Designing a minibinder against a Microbispora DUF2690 protein

A tryptophan sits in a loop of the target, a DUF2690 domain-containing protein from Microbispora, at a site made of strands and loops. The binder has 71 residues, with three helices and a loop between the second and third. Every structure and binding effect here is computed, and none is measured.

Target sequence: MRSDDIPRGGTADLPRRVSDRLCDQGRKSAQTCDGTDPVRSRCDDGAYTVASSRLWYHDGRGRATRPAGATVELRYSPRCGTNWSRVALDEGRTAPVGVLVCRGEGFDDCTETYATRNGTAYSDQLYAKDVEATAYALCCGVWPDIASAWVKG

Starting binder: MSRAEEIIEKILKYELTDEEIDELMLEFLDAVKEEYGYRFIFFPPEEESEEARKALAKLFKQYFKLVKEEQ

Structure prediction before any mutation:
């Protein structure tokens, strides 16, 4: 049984290391891969960025007005058939970051969300071979001055 | 100050239970949708499902908890 309170990505998460390896070592599917750590599962070995975007602040009409010091990437593992969201802050920047990856668009089919205040943040992965995935990110402020972006691939 | 802004200030300023924060995050999403057209935050202009609403609320909850800790 999975605990919804366990932190994921970017944070040490020791109790689920064996289950994280099931995605890489077992049958590749949503059942074995969804919600696992892309690094601990070793799915990150050979992974690459499918799409990326700067995070932007927006005005009250939703137009991007200025870039924030952060970049969101949609990562793909050909080894595992999985996707995850990764955010990198520009050098020297420290800010809270939230990340999420979903199959398709619109937040209907997503991994657990993740937030951290340091360095590079990455979400848990989800199995998305032959389907589109979308990476979402928040950073760098407090509503309404919060930056965001999404990318799909 | 908009309603969305008031909700976030309340979360950052007061000691609230997880249940109270969960409720306020749902109200926050409603306020954002009414005030800003919601789509500029992440949504395409498509219909929002209950699952999508919950996922967004959880993302913002986790994010604002970190913001609060930095204060």
């Amino acid at each position: 049984m999975r605990s919804d309170d366990i932190p994921r990505g970017g944070t040490a998460d020791l109790p689920r290391r064996v289950s994280d390896r099931l995605c890489d070592q077992g049958r590749k599917s949503a059942q074995t891969c969804d919600g696992t750590d892309p690094v601990r599962s070793r799915c990150d070995d050979g992974a690459y960025t499918v799409a990326s975007s700067r995070l932007w602040y927006h005005d009250g009409r939703g137009r991007a007005t200025r870039p924030a010091g952060a970049t969101v990437e949609l990562r793909y593992s050909p080894r595992c058939g999985t996707n995850w969201s990764r955010v990198a802050l520009d050098e020297g920047r420290t800010a809270p970051v939230g990340v999420l990856v979903c199959r398709g668009e619109g937040f209907d089919d997503c991994t657990e969300t993740y937030a951290t205040r340091n360095g590079t943040a990455y979400s848990d992965q989800l199995y998305a071979k032959d389907v589109e995935a979308t990476a979402y990110a928040l950073c760098c402020g407090v509503w309404p001055d919060i930056a965001s972006a999404w990318v799909k691939g | 100050m908009s309603r969305a802004e008031e909700i976030i200030e309340k979360i950052l300023k007061y000691e609230l239970t997880d249940e109270e924060i969960d409720e306020l995050m749902l109200e926050f999403l409603d306020a954002v949708k009414e005030e800003y057209g919601y789509r500029f935050i992440f949504f395409p202009p498509e219909e929002e499902s209950e699952e999508a609403r919950k996922a967004l609320a959880k993302l913002f909850k986790q994010y604002f908890k970190l913001v609060k800790e930095e204060q």

Substitutions are always in the binder. Each design is compared with the reference, the best design so far, which is initially the starting binder.

True or false: L to R at position 59 with L to A at position 66 would favor binding? False; predicted binding falls sharply. In helix 3, L59 rests on target G98, T113 and L138, and L66 on target P96, A115 and T116. The variant cannot be placed reliably. Arginine's charge may suit the largely apolar patch poorly, but neither substitution is isolated.

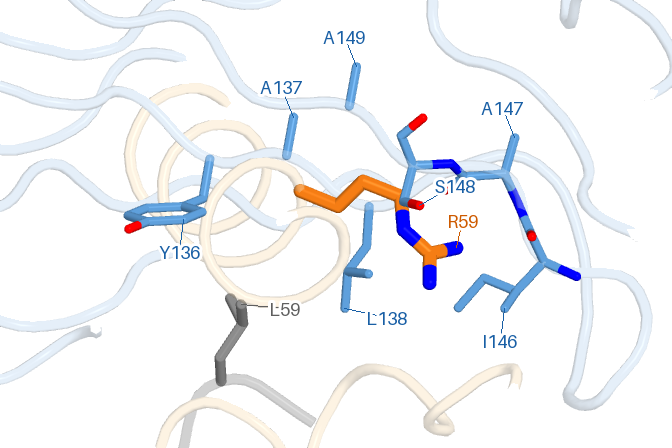
L to R at position 59, overlaid on the earlier pose near target Y136 and L138, with the old side chain gray, the new orange and target residues blue. These views use one predicted model apiece and draw its polar contacts as dashes; a bond that most other predictions lack is treated as absent in the text.

What verdict describes the predicted effect of K to L at position 58 with Y to G at position 63? Decline, and a large one. K58 forms a salt bridge with target E112, while Y63 lies against target P96, V97, L138, C139 and I146 and hydrogen-bonds to the backbone of C140 and G141. Neither replacement can do likewise, which may explain why no dependable pose emerges.

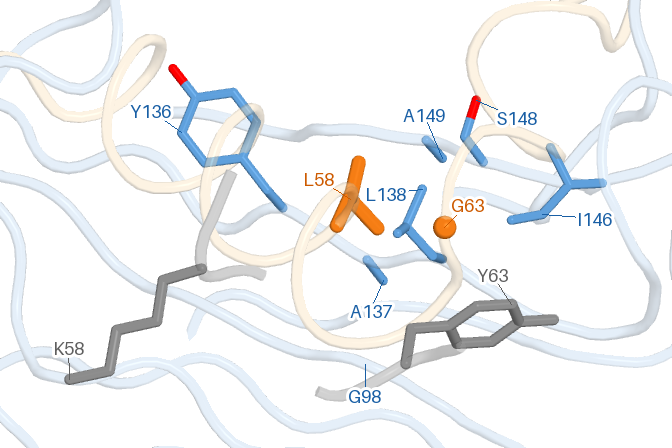
Y to G at position 63 and K to L at position 58, overlaid on the earlier pose near target L138 and I146.

Is V to K at position 32 with A to E at position 52 beneficial, detrimental or neutral? Strongly detrimental in the prediction, with the binder's placement uncertain. V32 touches target W143 and A52 touches target F107, so both substitutions put charge where an aromatic ring probably prefers an apolar neighbor.

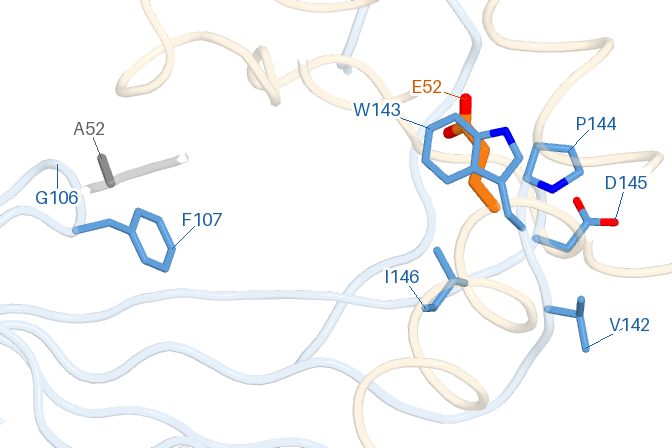
A to E at position 52, overlaid on the earlier pose with target G106 and F107.

Does A to E at position 52 with L to Y at position 56 impair binding? Yes, predicted binding is severely impaired, and no trustworthy pose remains. Both original residues lie against target F107, where added charge, added bulk or both may spoil the fit.

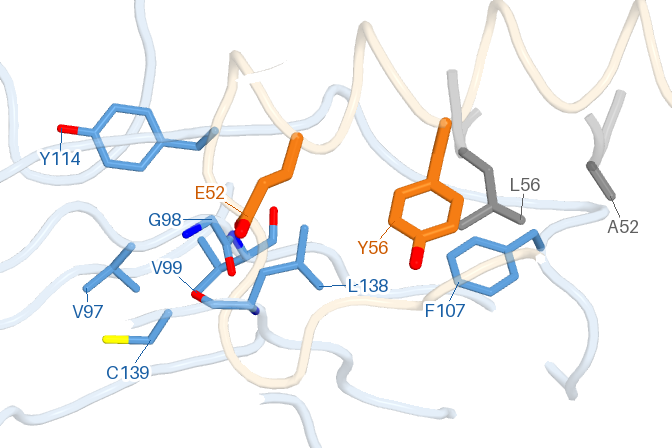
A to E at position 52 and L to Y at position 56, overlaid on the earlier pose near target F107 and L138.

Is binding gained or reduced with A to M at position 4 and F to Y at position 40? Reduced, as modelled. Position 4 still meets target W143. However, F40 in the binder's loop contacts target H58, G62 and W143, whereas Y40 only grazes G62, and binder F64 also loses W143. The added hydroxyl may displace the ring.

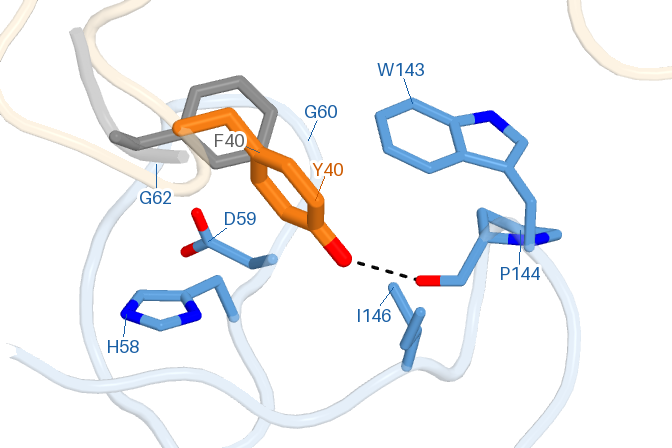
F to Y at position 40, with target H58, G62 and W143.

Is predicted binding lower or higher after P to K at position 45 and Q to N at position 62? Higher, and this design becomes the reference. Position 45 has no lasting target contact either way. The shorter N62 keeps the hydrogen bond to target T113 but gives up packing there and a bond to the target's Y114 backbone. These contacts do not explain the gain.

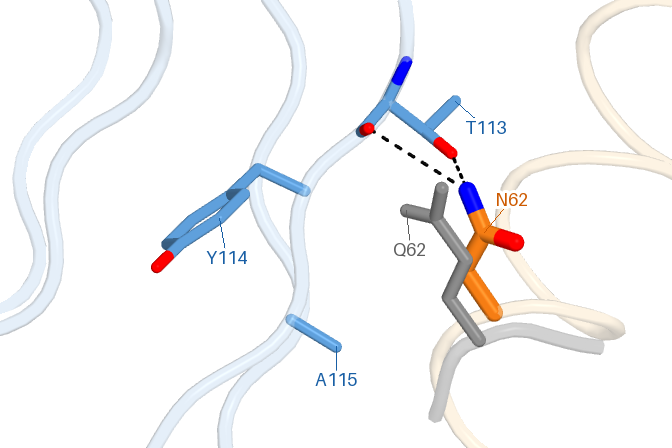
Q to N at position 62, with target T113 and Y114.

True or false: E to K at position 51 with N to L at position 62 would favor binding? False; predicted binding is about the same. E51 lies against target D108, and K51 hydrogen-bonds to its backbone. L62 trades the hydrogen bond to target T113 for packing, and binder F40 gains contact with target W143. The exchanges may balance out, and the reference stays.

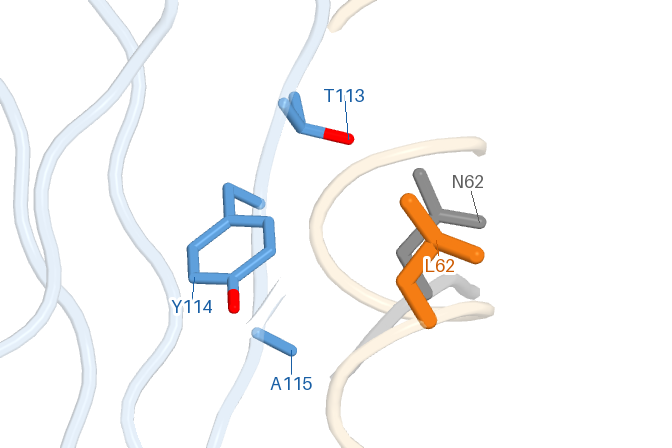
N to L at position 62, with target T113 and A115.

Which word sums up F to Y at position 28 with Y to R at position 36? Decline, predicted to be steep. Both helix 2 positions keep their partners, target W143 and, for position 36, G60. Binder E35 and F40 gain contact with W143, but binder I8 and F64 lose it. Added polarity may disturb the apolar enclosure around the tryptophan.

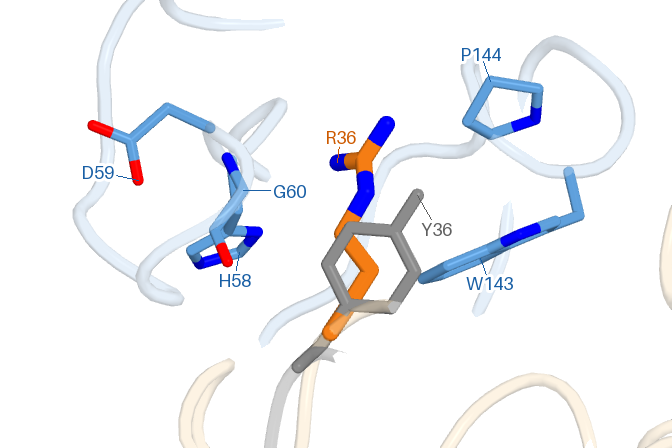
Y to R at position 36, with target G60 and W143.

Which label fits F to G at position 42 with L to A at position 66: beneficial, detrimental or neutral? Beneficial in the prediction, and both carry forward. F42 only brushes target F107 and L138, whereas the G42 backbone hydrogen-bonds to target W150. The backbone of binder I41 now bonds to target S148, and binder F43 reaches target Y136, suggesting that glycine lets the loop settle closer. A66 retains only target A115, and binder E70 loses its salt bridge to target R117.

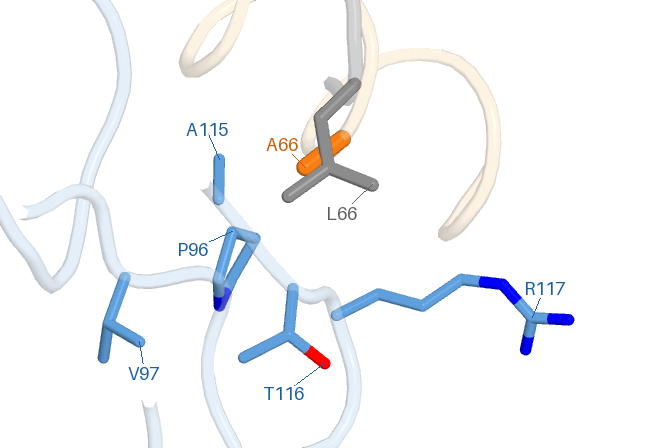
L to A at position 66, with target P96, A115 and T116.

Does E to N at position 5 with A to L at position 55 impair binding? Yes, modelled binding is impaired. Position 5 swaps packing on target P144 for a hydrogen bond to W143. L55 presses on target F107, C110 and T113, which alanine only skims, and reaches L100. Binder E48 also approaches target D108, so repulsion or crowding may outweigh the added contact.

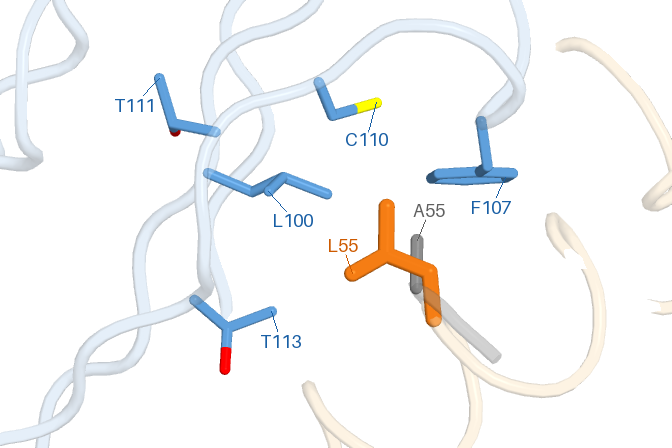
A to L at position 55, with target L100, F107 and C110.

Is binding gained or reduced with F to D at position 43 and P to N at position 44? Neither; the prediction is essentially unchanged, and the reference stays. The old residues' packing, including on target F107, Y136 and W150, disappears along with the loop's backbone bonds, and D43 nears the like-charged target E105. New contacts from binder Y38, R39 and F40 to target G62, F107 and I146, respectively, may compensate.

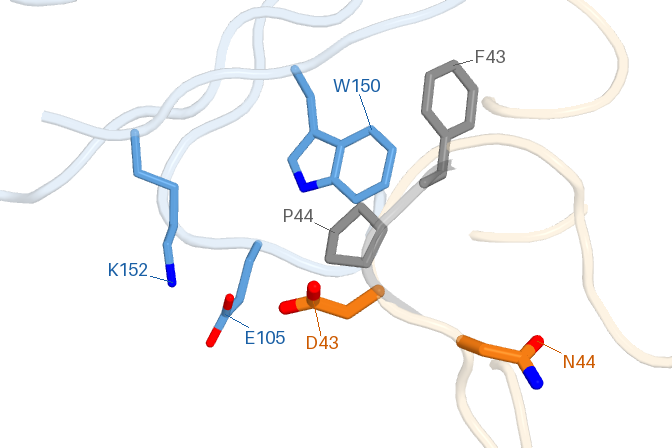
F to D at position 43 and P to N at position 44 near target E105 and W150, with the old binder overlaid on the new pose.

Is predicted binding lower or higher after I to S at position 41 and F to L at position 43? Lower. S41 keeps the backbone bond to target S148 but loses W143. L43 holds target F107 but lets go of Y136, L138 and S148. Losing apolar contact without replacement is a plausible cause.

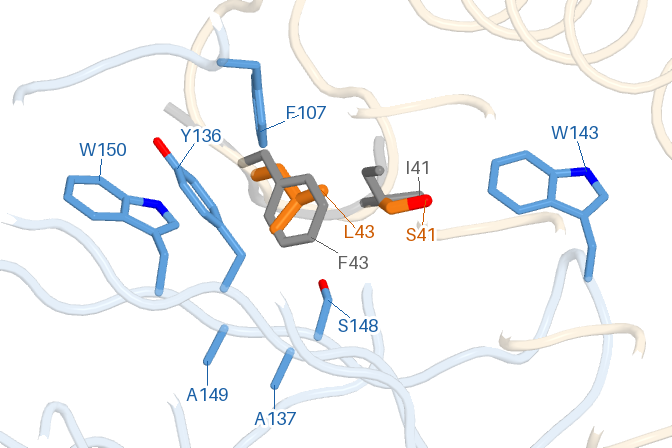
F to L at position 43 and I to S at position 41, with target F107, W143 and S148.

True or false: L to E at position 59 with A to M at position 66 would favor binding? False; it is expected to disfavor binding greatly. E59 leaves target G98, V99 and L138 for L100, keeping T113, and the binder's loop loses contacts with target Y136 and S148. M66 spreads beyond target A115 to P96, T116 and R117, but charge on the apolar strand surface probably costs more than any gain.

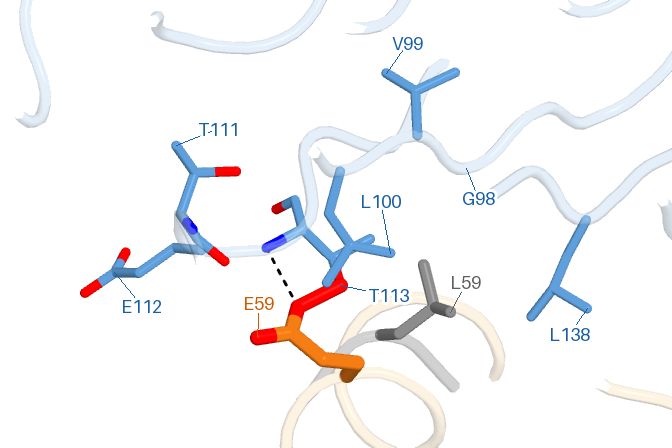
L to E at position 59, with target V99, L100 and L138.

What follows from K to Y at position 58 with L to R at position 59? Decline, computed to be large. Y58 rests on target T113 in place of the salt bridge to E112. R59 touches target L100 and L138 but loses G98, V99 and T113. Either charge at position 59 thus accompanies a large loss, though always alongside another substitution.

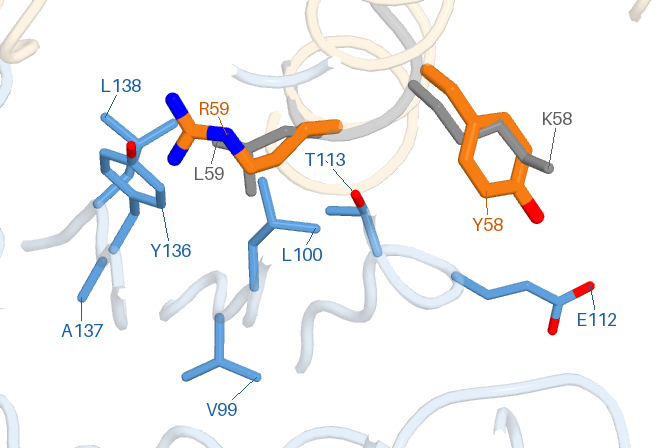
L to R at position 59 and K to Y at position 58, with target E112, T113 and L138.

Is G to Q at position 42 with P to A at position 44 beneficial, detrimental or neutral? Detrimental, as predicted. Q42 hydrogen-bonds to the backbone of target G62, but the loop's backbone bonds to target S148 and W150 vanish. A44 lacks proline's contacts with target E105, Y136 and W150. Glycine's flexibility and proline's rigidity may both help shape this loop.

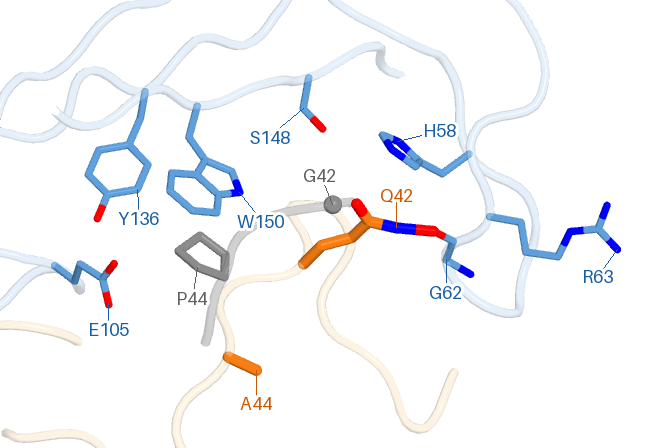
G to Q at position 42 and P to A at position 44, with target G62, Y136 and W150.

Does I to V at position 8 with F to H at position 43 impair binding? No, predicted binding improves, making this the reference. V8 still meets target W143, while H43 keeps target F107 and exchanges Y136, L138 and S148 for G106. The backbone bond to target S148 passes from binder I41 to F40, and that to target W150 is lost. Binder Y36 and F40 gain target D59 and H58, respectively, so a reseated loop may explain the benefit.

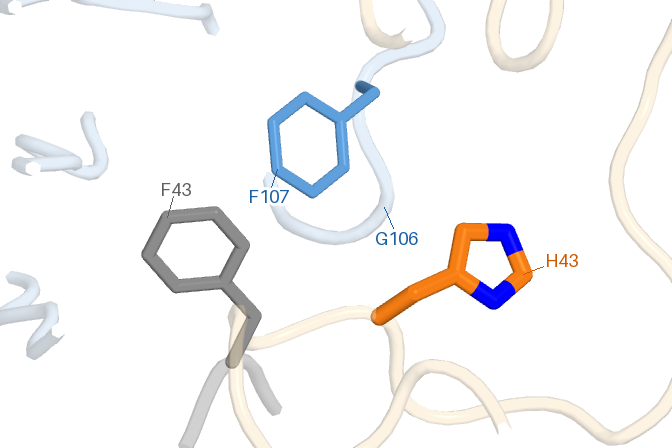
F to H at position 43 near target G106 and F107, with the old binder overlaid on the new pose.

Is binding gained or reduced with V to Y at position 32 and V to E at position 67? Greatly reduced, in the prediction. Y32 still touches target W143, and E67 keeps target P96 and adds V142. However, binder Y36, I41 and H43 lose target D59, L138 and G106, respectively. Bulk beside the tryptophan or charge among apolar residues may be responsible.

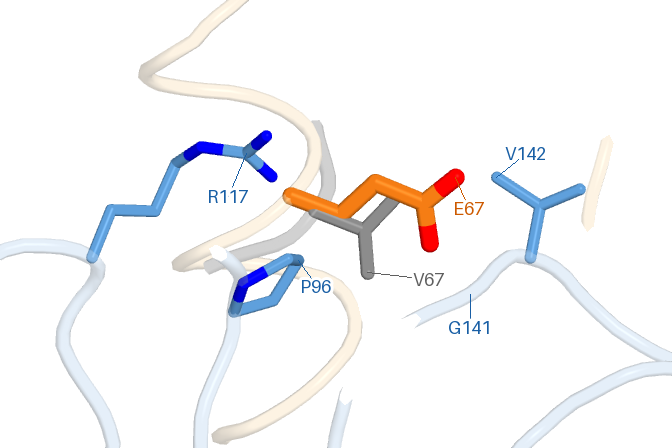
V to E at position 67, with target P96 and V142.

Is predicted binding lower or higher after G to I at position 42 and N to E at position 62? Lower. I42 fits against target Y136, L138 and S148, where glycine makes only glancing contacts nearby. E62 touches target T113 without asparagine's hydrogen bond, and binder Y36 loses target D59. A stiffer loop or the new charge could account for the decline.

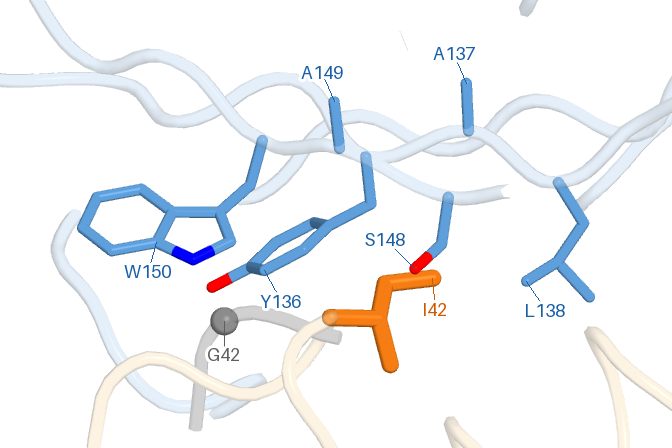
G to I at position 42, with target Y136, L138 and S148.

The best design carries I to V at position 8, F to G at position 42, F to H at position 43, P to K at position 45, Q to N at position 62 and L to A at position 66. It is predicted to bind far better than the start, with a confidently modelled interface.

Final binder: MSRAEEIVEKILKYELTDEEIDELMLEFLDAVKEEYGYRFIGHPKEEESEEARKALAKLFKNYFKAVKEEQ

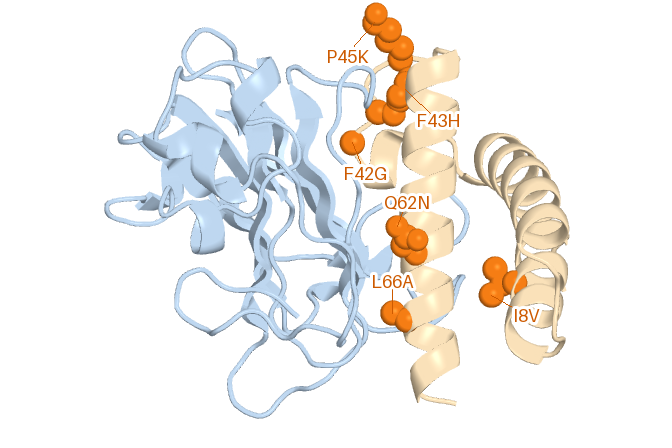
The final complex, with the target pale blue, the binder pale orange and side chains that differ from the start as orange spheres.

Because substitutions come in pairs, preferences at single positions are inferences. The predictions favor a largely apolar enclosure for target W143, built from binder A4, V8, F28, V32, Y36, F40 and F64, and aliphatic A52, A55 and L56 against target F107. Along helix 3, they favor keeping hydrophobic L59 and aromatic Y63 on target L138, V67 on target P96, and positive K58 beside target E112. Asparagine or leucine serves at position 62, and alanine suffices at 66. In the binder's loop they favor glycine at 42 and accept histidine at 43. They disfavor charge at binder positions 32, 36, 52, 59 and 67, and extra bulk beside target W143 or F107, even where it adds contact.